The target was a DUF4251 domain-containing protein.

Target sequence: MLIFCINIVASSQVIEEPIPKFAEKLLTLNKASSENNITNHGFRVLTSDELISLGYDEESLGNLIVGIGDSRITCKIQTNLTGRYVEKVIVGGVRYLNARYMADEYLTAGYTMDKEKSRGNEMIFVKQTDKYNYFAFIEFIVNPNMCMANATFKRVARK

Starting minibinder sequence: SNENTVVVELEGDVMKVTMRGVVFTFDKKKGEAKLNISNKDLSPEEIKEVIRNMIEAIEIVKEILIMIMKDPKKLADYLELGDMAIKELKKLL

Every structure and effect on binding described here came from a prediction model, and none from a laboratory test.

Round 1 made the replacements M69S+D71T in a binder loop, where Met69 rested against target Leu54 and Asp71 shared a backbone hydrogen bond with it. Predicted binding improved, and this became the working design. Ser69 only grazed the target, while Thr71 traded the hydrogen bond for contact with target Gly55. Binder Lys74 lost its hydrogen bond to target Ser53 but settled against Ser53 and Leu54. The smaller Ser69 and uncharged Thr71 may have seated the loop better, though neither was tested alone.

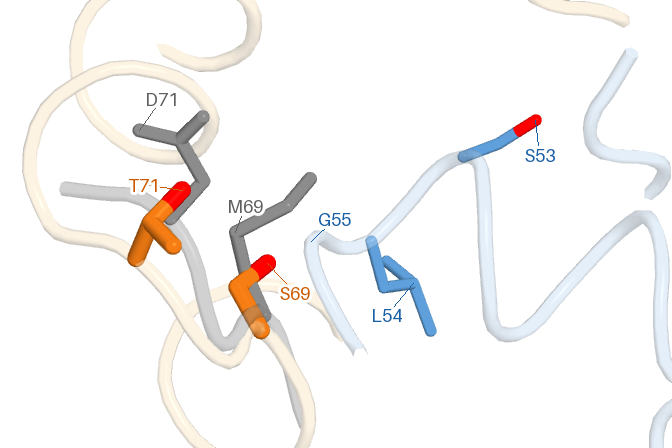
M69S+D71T near target Ser53, Leu54 and Gly55, with old side chains gray, new ones orange and target residues blue. In every panel, a dashed line is a polar contact in that particular model; the text counts only contacts that most of the models share.

Round 2 tried L65W+T71A. Leu65, in the binder's first helix, touched target Phe4, and Thr71 touched target Gly55. Together, the replacements appeared to disfavor binding strongly in the model and were dropped. Trp65 still met Phe4 and Ala71 regained the backbone bond to target Leu54, but binder Lys74 lost its packing against target Ser53 through Gly55. Tryptophan may have been too bulky, or the threonine may have been needed.

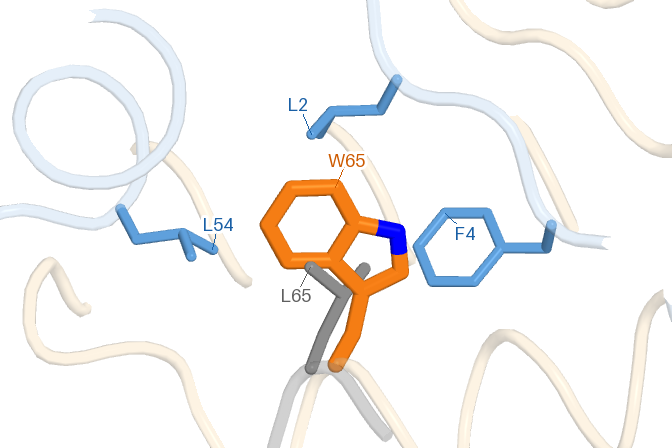
L65W beside target Leu2, Phe4 and Leu54.

Round 3 introduced A57F+K70F. Binder Ala57 touched target Ile6, while Lys70 bonded to the backbone of target Leu54 and lay against Gly55 and Tyr56. Carrying both, the binder was predicted to be greatly impaired relative to the working design. Phe70 kept the lysine's contacts and Phe57 added target Ile8, but binder Val61 lost Ile6. Crowding at position 57 was plausible, although removing the lysine could also have mattered.

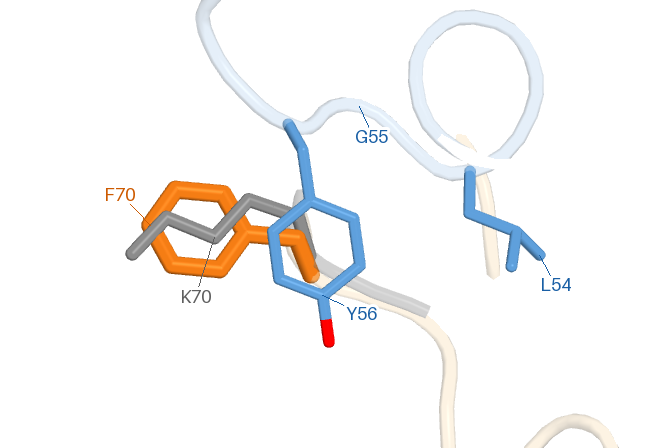
K70F beside target Leu54, Gly55 and Tyr56.

Round 4 tested N53L+I68E. Binder Asn53 touched target Ile8, and binder Ile68 sat among the target's Leu54, Val66, Thr74 and its own Ile68. The modelled interface came out far worse than the working design's. Leu53 kept Ile8, whereas Glu68 exchanged the hydrophobic contacts for a hydrogen bond to Thr74 and a salt bridge with target Lys76. Those bonds probably could not repay the cost of putting a charge in a greasy pocket, though that replacement was not isolated.

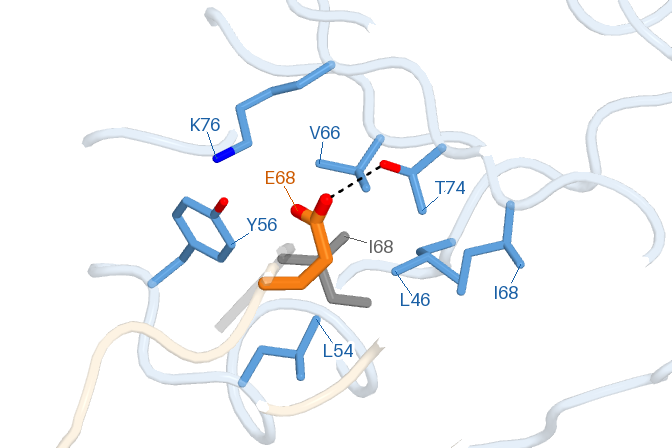
I68E among target Leu54, Tyr56, Val66, Ile68, Thr74 and Lys76.

Round 5 evaluated M67N, late in the binder's first helix, where Met67 lay against target Thr74, Gly92 and Gly93. This binder was predicted to bind more strongly and became the working design. Asn67 gave up that packing and hydrogen-bonded to target Asn150. A short amide with a partner likely suited this fairly polar patch better than a long, flexible methionine.

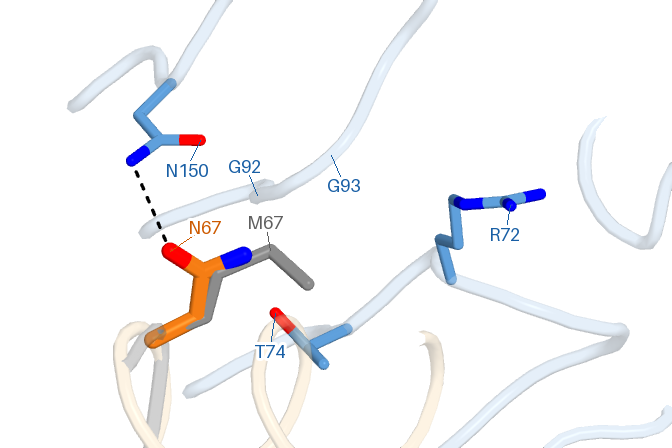
M67N near target Thr74, Gly92, Gly93 and Asn150.

Round 6 made N2S at the binder's amino terminus, where Asn2 only brushed target Asn7. In the model, it left the binder about equally good at binding, and it was not kept. Ser2 found no lasting contact, suggesting that this position contributed little.

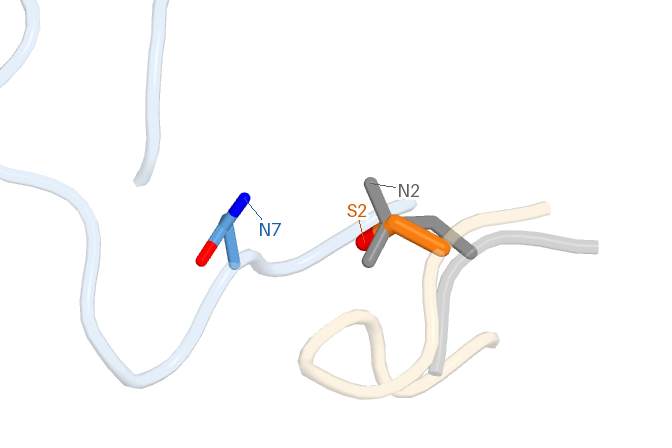
N2S near target Asn7.

Round 7 tried L65F, changing the binder leucine that touched target Phe4. Predicted binding worsened. Phe65 reached target Leu2 and Leu54 as well as Phe4, while binder Leu10 shifted from Leu2 to Phe4. The ring may have won its extra contacts by disturbing a neighbor that already fitted well.

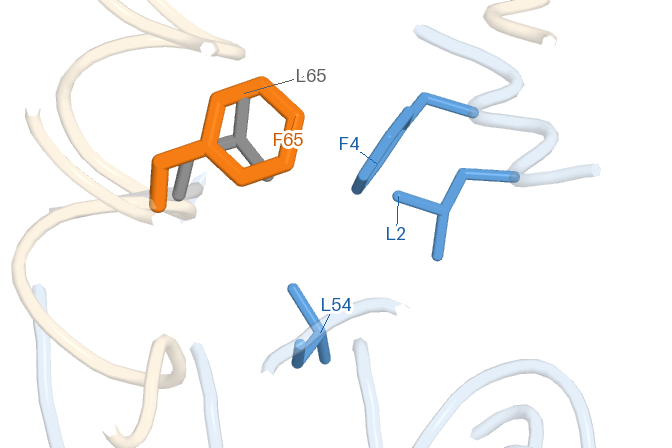
L65F among target Leu2, Phe4 and Leu54.

Round 8 introduced T71Y where the binder loop met target Gly55. Taken on its own, it appeared to disfavor binding in the prediction. Tyr71 still touched Gly55, but binder Lys74 left target Ser53 and Leu54 and hydrogen-bonded to the backbone of target Ile52. Threonine may have supported the lysine's packing, which was also missing in the designs with aspartate or alanine here.

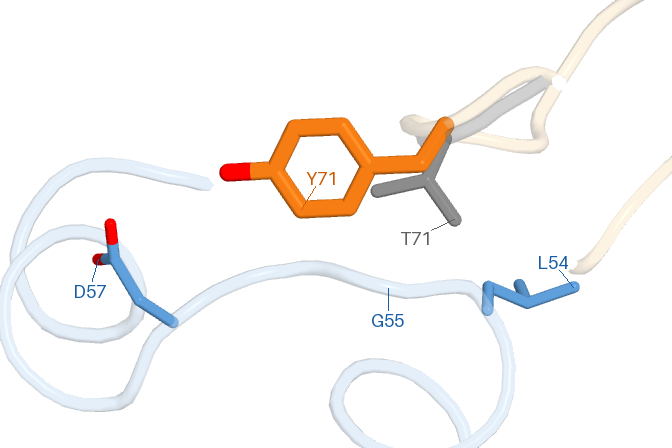
T71Y near target Leu54, Gly55 and Asp57.

Round 9 combined I64S+N67S. Binder Ile64 contacted target Phe4, Ile68, Arg72 and Thr74, and Asn67 bonded to target Asn150. With both serines, the binder was impaired in computed binding relative to the working design. Ser64 retained only Phe4. Ser67 lost Asn150, instead touching target Thr74 and Gly92 and bonding to the backbone of Gly93. A gap left by the isoleucine was a likely cost, but it could not be separated from the loss of the asparagine.

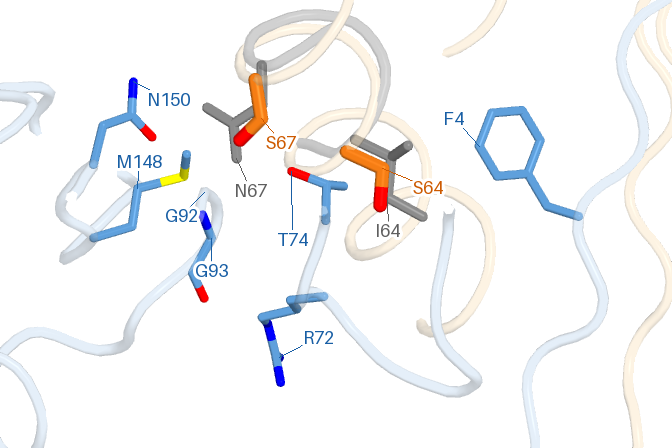
I64S+N67S with target Phe4, Arg72, Thr74, Gly92, Gly93 and Asn150.

Round 10 reversed a charge with E11K on the binder's first strand, where Glu11 touched target Met1. The predicted interface was roughly as good as the working design's, which stayed in place. Lys11 also touched Met1, and binder Glu63 lost its packing against target Arg72. Charge seemed to matter little at this end of the strand.

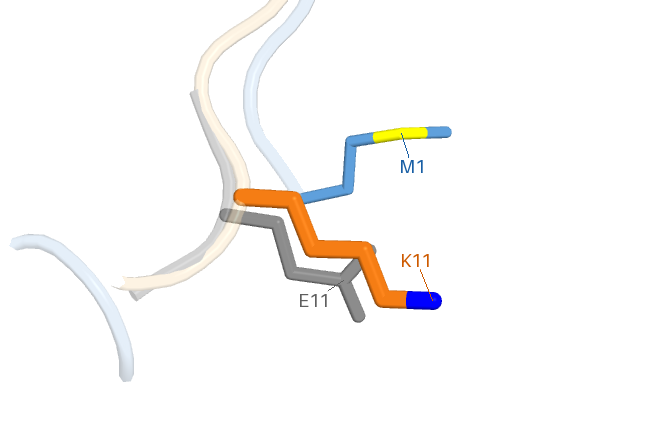
E11K beside target Met1.

Round 11 evaluated K62L+K74E. Binder Lys62 had no consistent target contact, whereas Lys74, in the second helix, lay along target Ser53, Leu54 and Gly55. This binder was expected to bind far more weakly than the working design. Leu62 remained out of contact, and Glu74 only skimmed that stretch. Because it ended a target helix, where exposed carbonyls tend to favor positive charge, glutamate was the likelier cause, though an indirect effect of Leu62 remained possible.

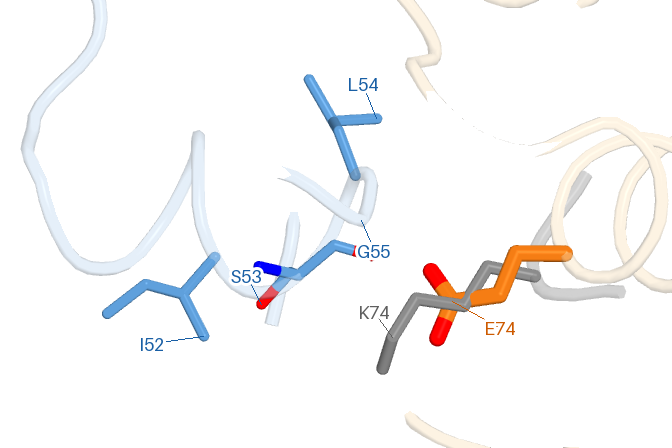
K74E beside target Ile52, Ser53, Leu54 and Gly55.

Round 12 made A57I+E63L. Binder Ala57 touched target Ile6, and Glu63 formed a salt bridge with target Arg72. In the model, the pair left the binder worse at binding. Leu63 lay against target Met146 and Met148 instead, and Ile57 added target Ile8 while binder Val61 lost Ile6, as in round 3. The broken salt bridge, crowding at position 57, or both could have been responsible.

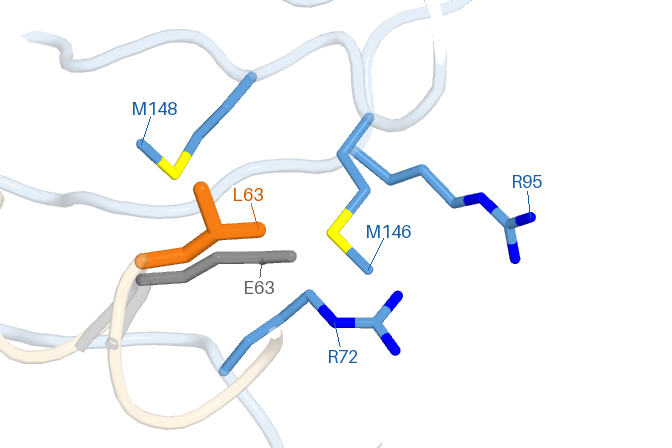
E63L near target Arg72, Arg95, Met146 and Met148.

Round 13 tried N4S just before the binder's first strand, where Asn4 shared a backbone hydrogen bond with target Ile8 and touched Val9. Predicted binding held about level, and the replacement was not retained. Ser4 kept these contacts and added a hydrogen bond to target Asn7, which may have gained little because water competes for such bonds.

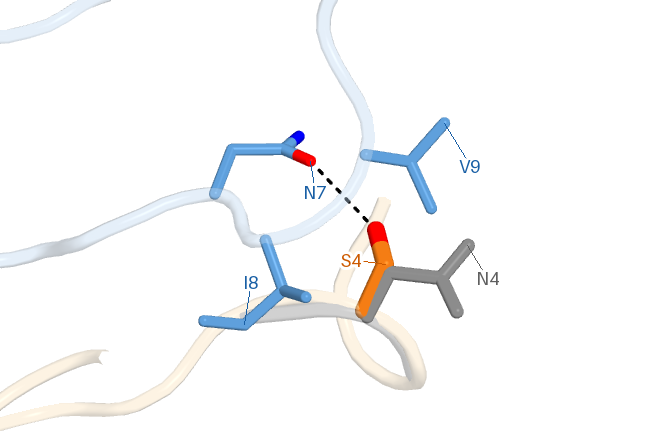
N4S beside target Asn7, Ile8 and Val9.

Round 14 applied N4P to the same asparagine, next to target Ile8 and Val9. On its own, it appeared roughly neutral for modelled binding, so Asn4 stayed. Pro4 preserved both the backbone bond and the packing. Since proline has no amide hydrogen, the bond presumably used its carbonyl, which any residue could supply.

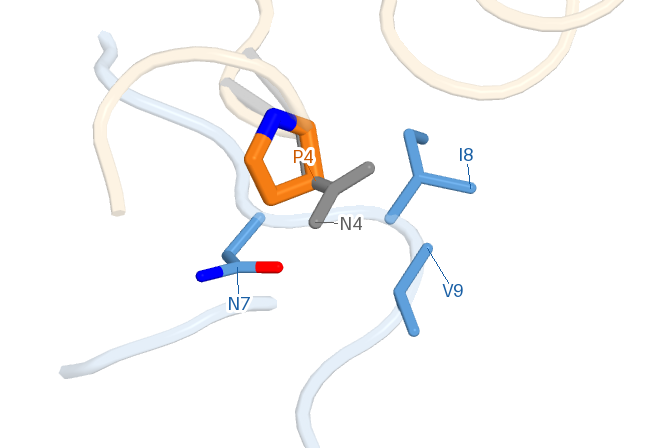
N4P beside target Asn7, Ile8 and Val9.

Round 15 tested V8Y+V61Y. Binder Val8 paired with the backbone of target Phe4, and Val61 pressed against target Phe4 and Ile6. Carrying both tyrosines, the binder was severely impaired in predicted binding compared with the working design. Tyr8 kept the backbone bond and added packing against Phe4, but binder Tyr61 and Ala57 both lost Ile6. Large rings converging on Phe4 may have pushed the helix away from the target strand.

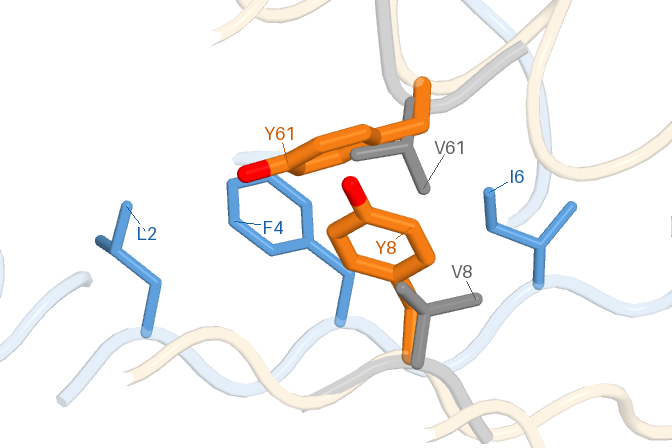
V8Y+V61Y with target Leu2, Phe4 and Ile6.

Round 16 combined V7M+L65F. Binder Val7 lightly brushed target Ile3, Phe4 and Cys5, and Leu65 touched Phe4. The computed interface was worse than the working design's. Met7 rested on Ile3, while Phe65 repeated the contacts and the shift of binder Leu10 seen in round 7. That repetition pointed to phenylalanine as the probable cause.

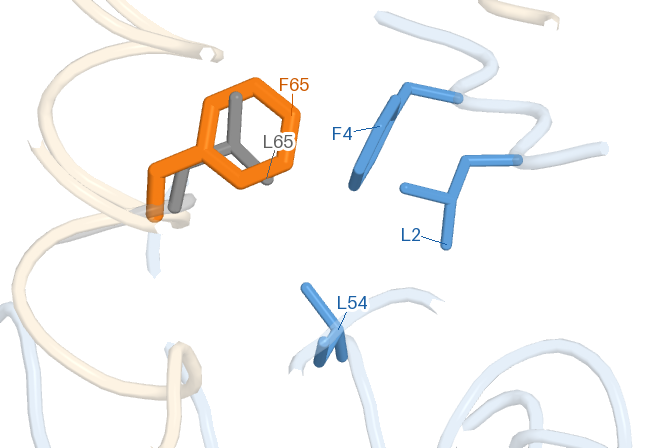
L65F with target Leu2, Phe4 and Leu54.

Round 17 evaluated V7Y, at the binder valine that grazed target Ile3 through Cys5. This binder was predicted to bind about as strongly as the working design and was not adopted. Tyr7 lay against Cys5, apparently too peripheral a contact to matter.

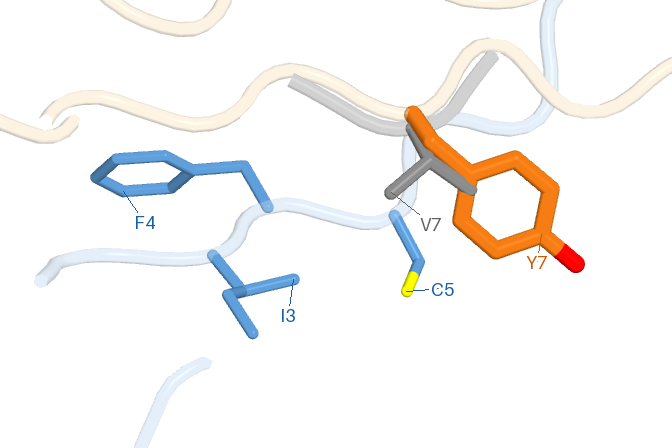
V7Y beside target Ile3, Phe4 and Cys5.

The best design overall was the working design from round 5, carrying M67N+M69S+D71T. Its interface was modelled with confidence, and its predicted binding was far better than that of the start.

Final sequence: SNENTVVVELEGDVMKVTMRGVVFTFDKKKGEAKLNISNKDLSPEEIKEVIRNMIEAIEIVKEILINISKTPKKLADYLELGDMAIKELKKLL

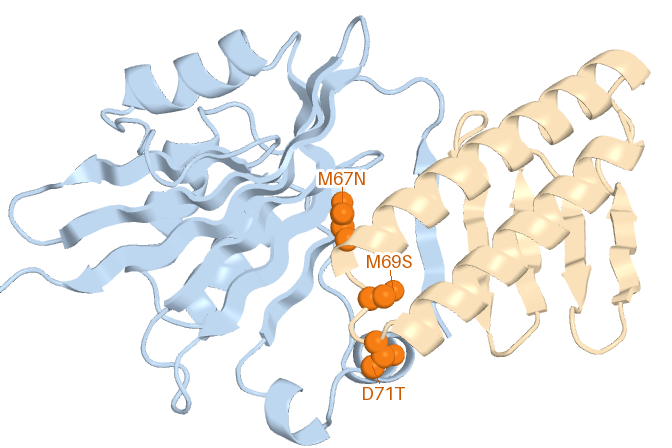
The final complex, with the target pale blue, the binder pale orange and the side chains from M67N+M69S+D71T as orange spheres.

The predictions favored a binder that paired a strand with the target's amino-terminal segment, through backbone bonds from binder positions 4, 6, 8 and 10 to target Ile8, Ile6, Phe4 and Leu2. Single replacements at binder positions 2, 4, 7 and 11 made little difference. Alongside that strand, they favored a helix face of small or medium aliphatic residues: binder Ala57, Ile60, Val61, Ile64 and Leu65 over target Phe4 and Ile6, and binder Ile68 in the pocket by target Leu54 and Val66.

Around this core, the model preferred polar side chains: binder Glu63 opposite target Arg72, binder Asn67 opposite target Asn150, and a binder loop bearing Ser69 and Thr71 that, with Lys70 and Lys74, covered the end of the target helix at Ser53 through Gly55. The clearest things to avoid were aromatic rings at binder positions 65 and 71. On the less certain evidence of paired replacements, the predictions also disfavored bulk at 8, 57 and 61, a small polar residue at 64, loss of the salt bridge at 63, and negative charge at 68 or 74.